The target was a CARDB domain-containing protein from Marininema, and the sequence used may represent a single domain of it.

Target sequence: MAFYDTGPIQNVNTDGSLIATSLLVRVENTGSGYPNAHVQVYRIPGGNSGGFSQQIIFAENVFSLQPSGNKSVFTLPLSLNPSMPIFGVRVTTSPDPGAGEDVVATVFTKDSMGNVVASQRALPGE

The starting design was a 65-residue minibinder: SIKPINVPSNAKDPKGFAKFLASIIKKRDDKPFLLPLAKTSESVKKAIKEVLKTLPDKTFIYLDQ

Predicted structure:
Amino acid sequence: MAFYDTGPIQNVNTDGSLIATSLLVRVENTGSGYPNAHVQVYRIPGGNSGGFSQQIIFAENVFSLQPSGNKSVFTLPLSLNPSMPIFGVRVTTSPDPGAGEDVVATVFTKDSMGNVVASQRALPGE
Amino acid sequence: SIKPINVPSNAKDPKGFAKFLASIIKKRDDKPFLLPLAKTSESVKKAIKEVLKTLPDKTFIYLDQ
């Protein structure tokens, strides 16, 4: 299995307002295989990314990707809310592709006006 | 509330997919899962049901067929 994670993403401004109100997880198979994938969106309540933190699963999907067509891409749109001052995205894949180069997971966020505020790749991890 | 683990309508290798799903479920100690299978192909449903029989605690899993 290969493992990818964005790590914790800070989603509150200093005044306590949300930075982004929606996110999109996009998982793409860039290889020739048929990977299975598990996406988890987690939140960390309390807004503190330092010290000891607890991840709470907010949403999850398990799916297969094909090497061609629109089935080579999976998308997961979600609304963000104040219970998610910090969030992250974890992706696990099987079969084990060489170094995870066959799967690319990207997280896009938008503010309440619909502006894209960030684009971040989930990196191979532990 | 019970959150779903969404599954695909079809898979190239239904048995391999079902084994992967079972490995995900085995790692979880938390509350029961909902598997929404209503739009899932019969080959994937069958493979999932066969693998779920091997899990030690079926009360973790609800099937929505």

The site lay mostly on the target's β-strands, including the stretches from Asn36 to His38 and from Glu60 to Ser64, with loop residues such as Met1, Tyr34 and Ser94 alongside. The binder's first strand ran beside target residues Glu60 to Phe63, while its first helix presented Phe17, Phe20, Leu21 and Ile24 to the neighbouring surface. From the binder's loops, Lys12 reached target Tyr34 and Arg28 reached target Glu60.

All structures and outcomes described here are computed predictions, plausible but untested by experiment. Every mutation was made in the binder, and each variant was built on, and compared with, the best design so far.

## Variant 1: Phe17Met

Phe17Met greatly reduced predicted binding. The binder's Phe17, in the first helix, had rested against target Asn36, Val62 and Phe63, and with methionine the binder could no longer be placed reliably. Methionine is hydrophobic but flexible, so the rigid, flat ring was probably what suited this spot.

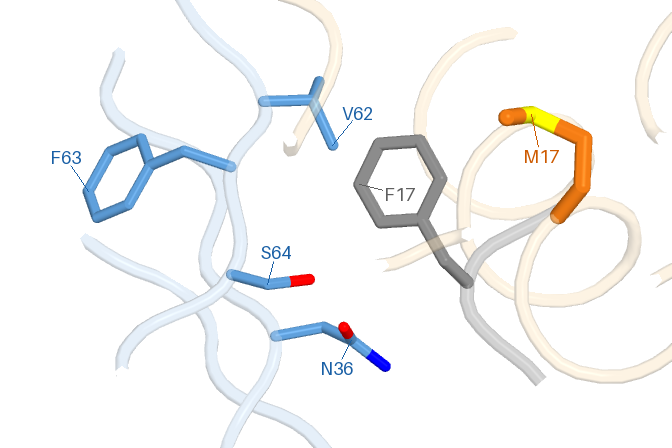
Phe17Met laid onto the earlier pose, with the old side chain gray, the new one orange, and target Asn36, Val62, Phe63 and Ser64 blue. Here and below, any dashes link polar atoms that lie close in one sampled model; the text goes by what most predictions agree on, which may be fewer bonds.

## Variant 2: Ile5Tyr

With Ile5Tyr, predicted binding was essentially unchanged, and the mutation was not kept. Isoleucine at this position in the binder's first strand lay against target Glu60, whereas tyrosine lay against target Val62. One contact appears to have been traded for another of similar worth.

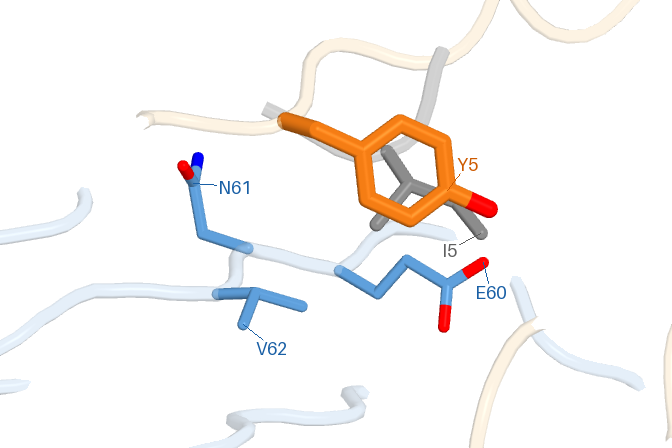
Ile5Tyr beside target Glu60, Asn61 and Val62.

## Variant 3: Phe20Asn

Phe20Asn gave a poorer predicted binder. From the first helix, the binder's Phe20 had touched a broad patch made of target Met1, Asn36, Ala37, His38, Val62, Thr93 and Ser94. The variant had no dependable bound position, plausibly because a small polar amide cannot cover the surface that the ring did.

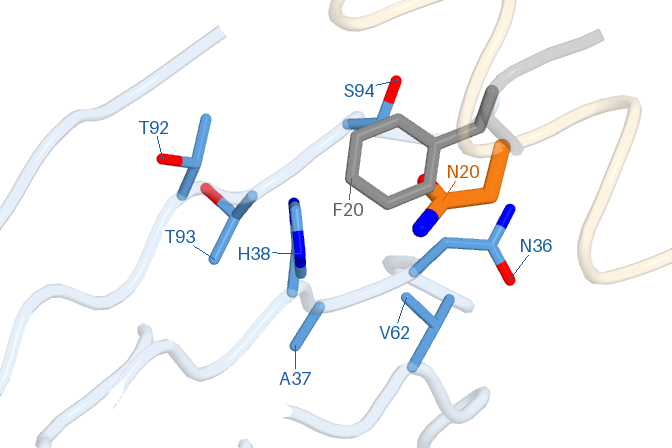
Phe20Asn with target residues including Asn36, His38, Val62 and Ser94.

## Variant 4: Phe20Leu

The Phe20Leu variant was predicted to bind far worse. Leucine preserved the hydrophobic character of the side chain facing target Asn36 to His38, yet the binder's placement became uncertain. Greasiness alone therefore seems insufficient, and the ring's size and shape probably matter. The contacts do not explain why leucine fared worse than asparagine.

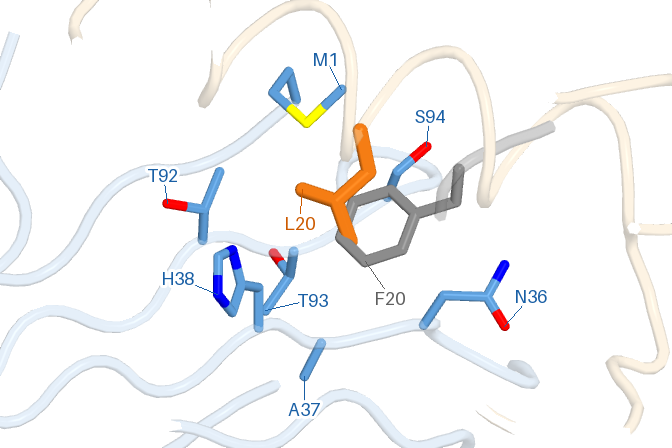
Phe20Leu with target residues including Met1, Asn36, His38 and Ser94.

## Variant 5: Lys12Leu/Phe20Arg/Arg28Phe/Phe33Ile

Lys12Leu/Phe20Arg/Arg28Phe/Phe33Ile was far inferior by the score, and no convincing complex emerged. In the binder, Lys12 had leaned on target Tyr34, Arg28 had formed a salt bridge with target Glu60, and Phe33, in the second strand, had made no consistent contact. Putting a charge in place of the binder's Phe20 ring could account for the loss, but the mutations cannot be separated.

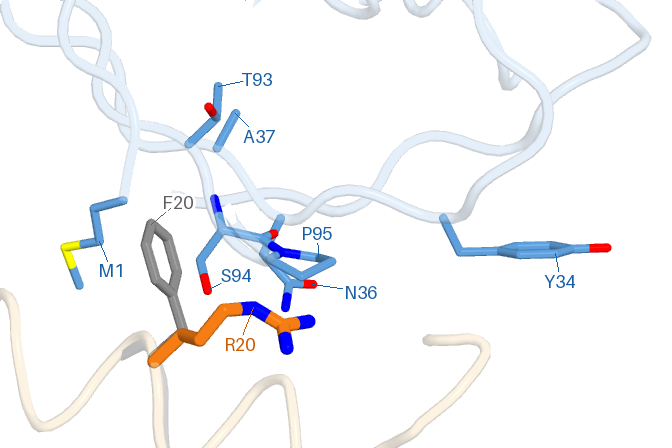
Phe20Arg laid onto the earlier pose, near target Met1, Tyr34, Asn36 and Ser94.

## Variant 6: Ile24Tyr

Predicted binding was sharply reduced by Ile24Tyr. The binder's Ile24, one helical turn beyond Phe20, had sat against target His38, and the variant found no well-defined position. A likely reading is that the space between helix and target was too tight for a long, rigid tyrosine.

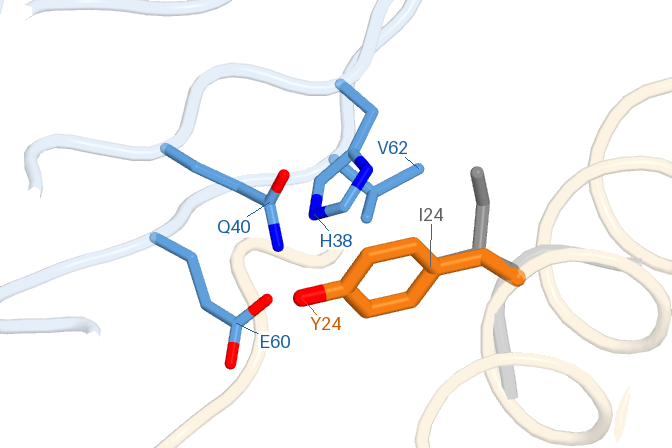
Ile24Tyr laid onto the earlier pose, with target His38, Gln40, Glu60 and Val62.

## Variant 7: Ala11Leu

Ala11Leu left predicted binding about the same and was not carried forward. Both side chains, in the loop after the binder's first strand, only grazed target Ser64. Elsewhere, binder Asn6 lost its backbone hydrogen bond with target Val62, and binder Pro8 lost contact with target Phe63. Why these losses cost so little is unclear.

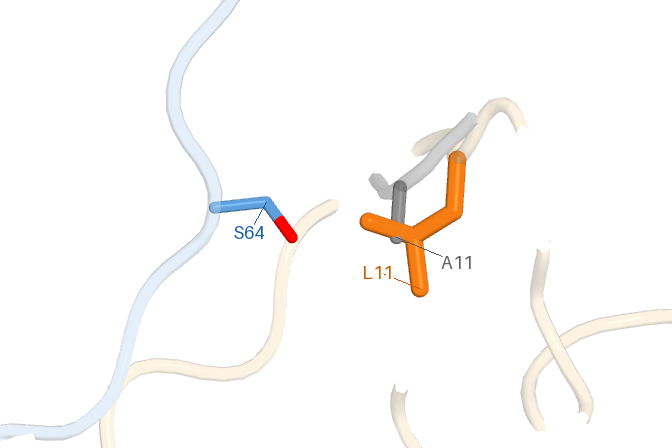
Ala11Leu next to target Ser64.

## Variant 8: Lys3Met/Lys12Glu/Phe20Leu/Arg28Leu

Lys3Met/Lys12Glu/Phe20Leu/Arg28Leu made a much poorer predicted binder, with no trustworthy placement. Binder Lys3 had only brushed target Ile57 and Phe58, but the other mutations altered the side chain on target Tyr34, removed the helix ring at position 20 and took away the charge paired with target Glu60. Phe20Leu had been very damaging alone, so little can be concluded about its companions.

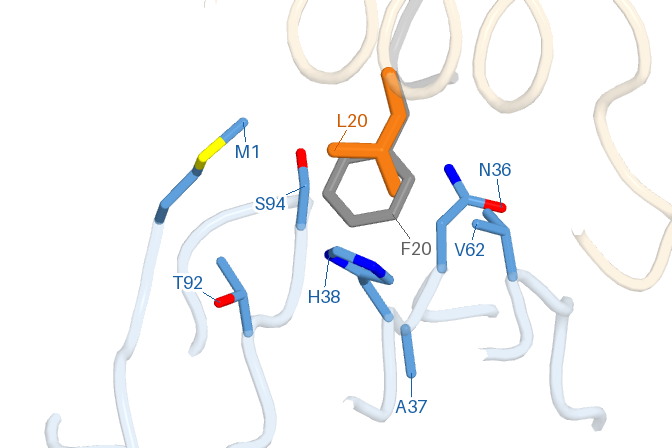
Phe20Leu laid onto the earlier pose, near target Asn36, Ala37, His38 and Val62.

## Variant 9: Asn6His/Phe20Met/Ile24Tyr/Arg28Gln

The combination Asn6His/Phe20Met/Ile24Tyr/Arg28Gln was predicted to bind much more weakly. Binder Asn6 had touched target Asn61 and bonded to the backbone of target Val62, while the other positions supplied helix packing and the salt bridge to target Glu60. No new contacts could be assigned with confidence. Ile24Tyr might have sufficed for this result, although losing the binder's Phe20 ring probably contributed.

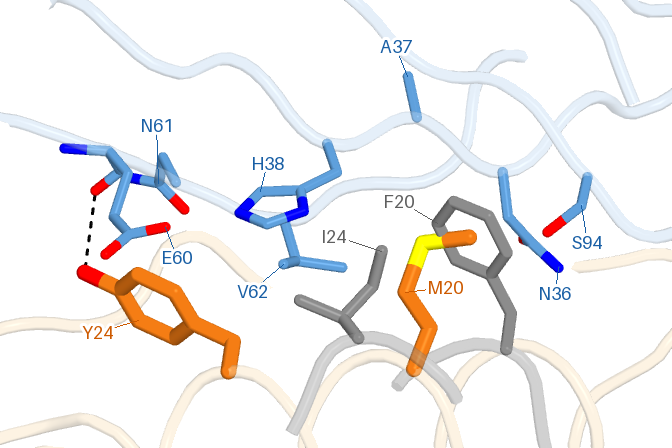
Phe20Met and Ile24Tyr with target residues including Asn36, His38, Glu60 and Val62.

## Variant 10: Pro4Ile/Ala11Ser

Pro4Ile/Ala11Ser improved predicted binding and replaced the starting design as the best design so far. Neither new binder residue did much directly: Ile4 skimmed target Glu60, as proline had, and Ser11 added a faint contact with target Asn36 to that with Ser64. The gains lay elsewhere, as binder Pro8 met target Phe74, binder Ser9 hydrogen-bonded to target Ser64, and binder Phe17 settled against that same serine.

Isoleucine generally suits a strand better than proline, which restricts the backbone and lacks an amide hydrogen. That may have helped seat the segment, but either mutation could be responsible.

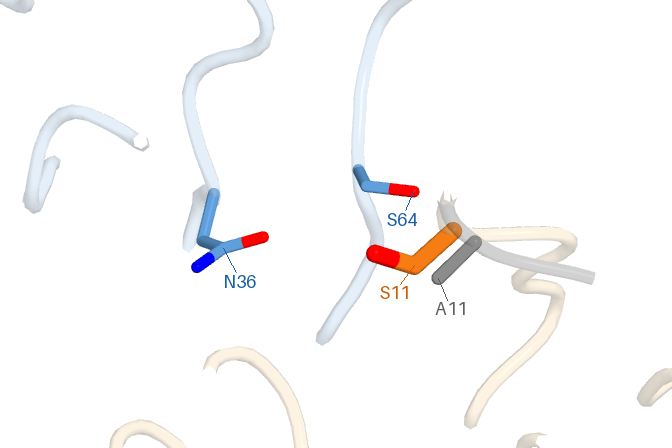
Ala11Ser beside target Asn36 and Ser64.

## Variant 11: Phe20Thr

Phe20Thr was far inferior by the score to the best design so far. The binder's Phe20 had still covered target Met1, Asn36, Ala37, His38, Val62 and Ser94, and with threonine the complex was poorly defined. This short, β-branched side chain probably could not fill the space, and it is also less favourable in a helix.

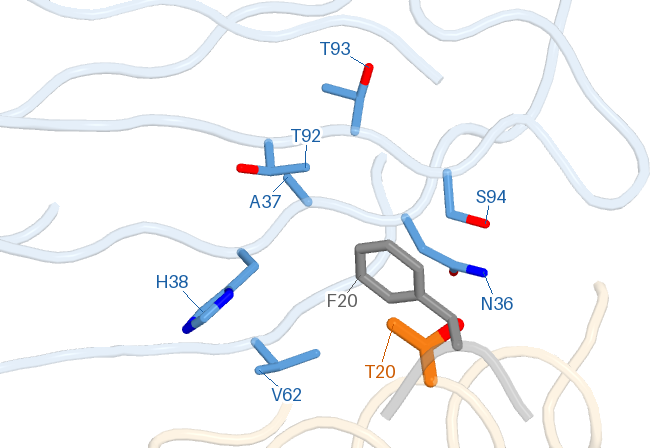
Phe20Thr with target residues including Asn36, His38, Val62 and Thr93.

## Variant 12: Arg28Trp

Arg28Trp was predicted to bind more tightly and was carried forward. Arginine in this binder loop had formed a salt bridge with target Glu60, whereas tryptophan both hydrogen-bonded to that residue and lay against it, as an indole's NH group and broad face allow.

The binder also shifted. Its Ser1 met target Phe58, and its Ile2 made backbone hydrogen bonds with target Phe58 and Glu60. In exchange, binder Ile5 left target Glu60 and Val62, and binder Asn6 lost a backbone bond to target Glu60. The gain may thus reflect altered strand pairing as well as the tryptophan's own contacts.

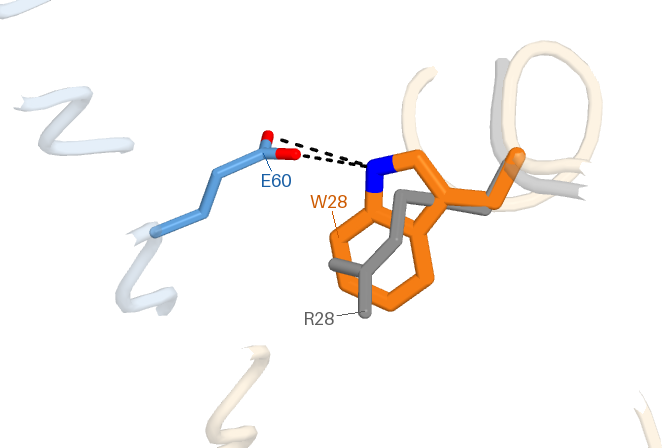
Arg28Trp and target Glu60, with the old binder laid onto the new pose.

## Variant 13: Val7Ile

Val7Ile made no appreciable difference to predicted binding and was set aside. Neither side chain at this position in the binder's first strand kept in touch with the target, so the added carbon presumably had little to act on.

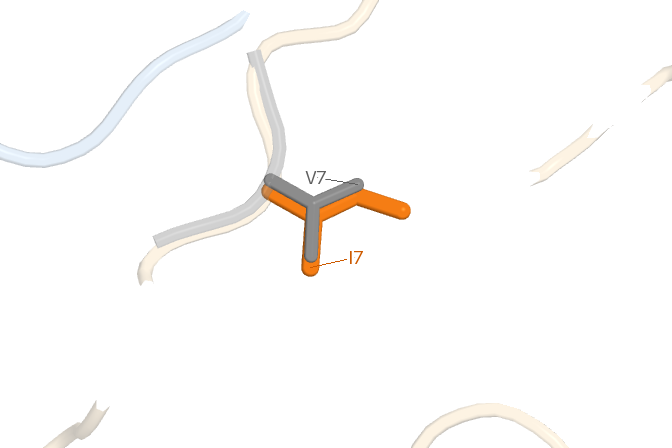
Val7Ile, with no target residue near enough to be drawn.

## Variant 14: Val7Ile/Pro8Ser/Ala38Glu/Lys39Asp

Val7Ile/Pro8Ser/Ala38Glu/Lys39Asp was a better predicted binder and became the best design so far. Binder Pro8 had rested on target Ser64, whereas Ser8 formed backbone hydrogen bonds with target Val62 and Ser64. Binder Ile7 made only glancing contact with target Val62, and loop positions 38 and 39 had no lasting target contact before or after.

The binder moved again, giving up the contacts that its Ser1 and Ile2 had gained. Its Lys3 now formed a salt bridge with target Glu60, and its Ile5 returned to target Glu60 and Val62. Pro8Ser is an attractive explanation, since replacing proline frees a backbone NH for strand pairing, but it was never tested alone.

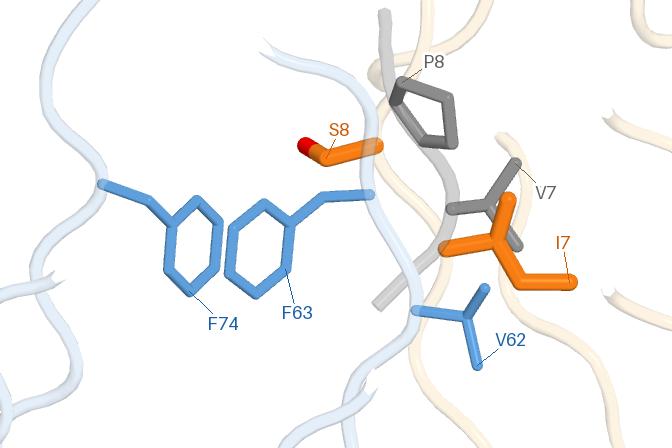
Pro8Ser and Val7Ile near target Val62, Phe63 and Phe74, with the old binder laid onto the new pose.

## Variant 15: Trp28Ser

Predicted binding was about level after Trp28Ser, so tryptophan stayed. By this stage the binder's Trp28 lay against target Ile57 rather than Glu60, and serine made no persistent contact. The large ring seems to have become dispensable once the binder had moved, showing how a residue's value can depend on the design around it.

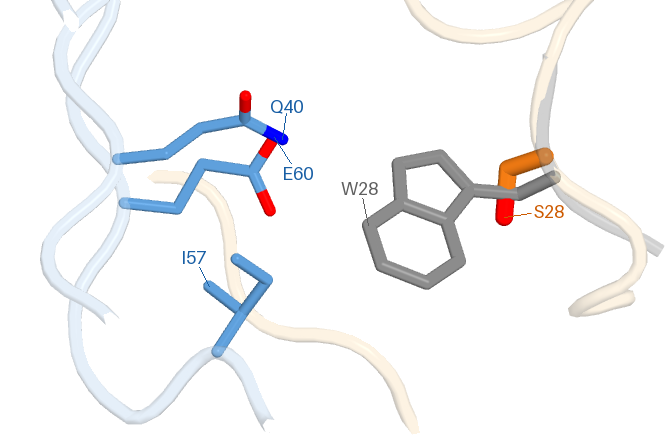
Trp28Ser with target Gln40, Ile57 and Glu60.

## Variant 16: Lys3His/Ser8Val/Ser9Thr/Phe20Asp

Lys3His/Ser8Val/Ser9Thr/Phe20Asp was predicted to bind far worse, and its position on the target was unresolved. Binder Lys3 had paired with target Glu60, Ser8 with the backbone of target Val62 and Ser64, and Ser9 with target Ser64. Burying a charged aspartate where the binder's Phe20 had been would probably be costly, though the other mutations may share the blame.

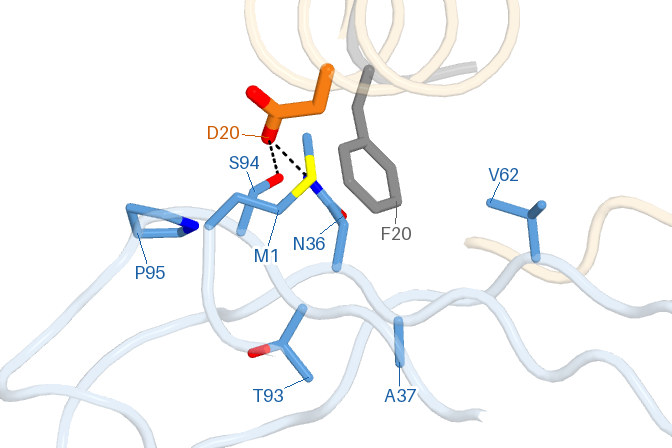
Phe20Asp with target residues including Met1, Asn36, Val62 and Ser94.

## Variant 17: Asn6Lys

Asn6Lys was roughly equal by the score and was not adopted. Like asparagine, lysine in the binder's first strand made backbone hydrogen bonds with target Glu60 and Val62. These bonds use main-chain atoms, which probably explains why the side chain could change.

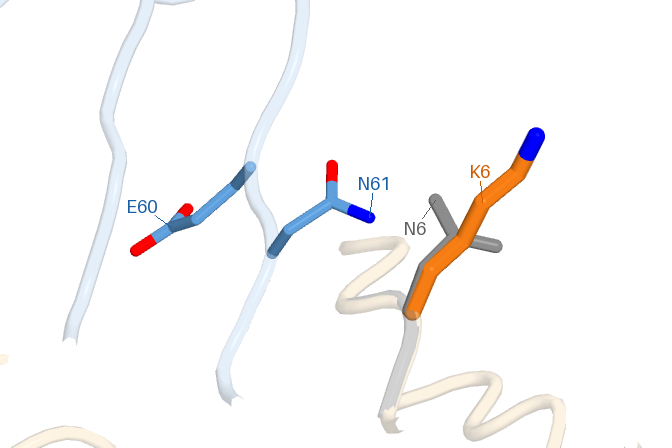
Asn6Lys beside target Glu60 and Asn61.

## The final design

The best design overall was variant 14, which carried Pro4Ile/Val7Ile/Pro8Ser/Ala11Ser/Arg28Trp/Ala38Glu/Lys39Asp relative to the start. It was far superior to the starting design by the score, and its interface was predicted with confidence.

Final sequence: SIKIINISSNSKDPKGFAKFLASIIKKWDDKPFLLPLEDTSESVKKAIKEVLKTLPDKTFIYLDQ

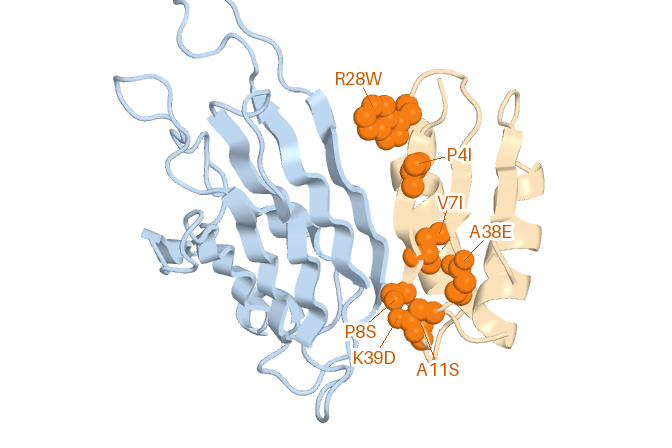
The whole final complex, with the target pale blue, the binder pale orange and the side chains that differ from the start as orange spheres.

## What this target wants from a binder

The predictions favour a hydrophobic helix face over target Asn36, His38 and Val62. On the binder, that means phenylalanine at positions 17 and 20, with an aliphatic side chain such as isoleucine at 24. Binder Leu21 also touched target Val62 but was never varied.

They also favour a strand paired with the target's backbone from Glu60 to Ser64, through binder positions 6 and 8. Tyrosine at binder position 5 and lysine at 6 were tolerated, and both variants that removed a proline from this strand improved predicted binding, although each included other mutations. Around this core, the final model had polar contacts from binder Lys3, Ser9, Asn10 and Lys12 to target Glu60, Ser64, Gln66 and Tyr34 respectively, none tested in isolation. Binder position 28 ultimately accepted either tryptophan or serine.

The changes to avoid, by these predictions, lie in the binder's helix: methionine at 17, tyrosine at 24, and replacement of Phe20, where every variant tried reduced predicted binding, whether the substitute was polar, charged or hydrophobic.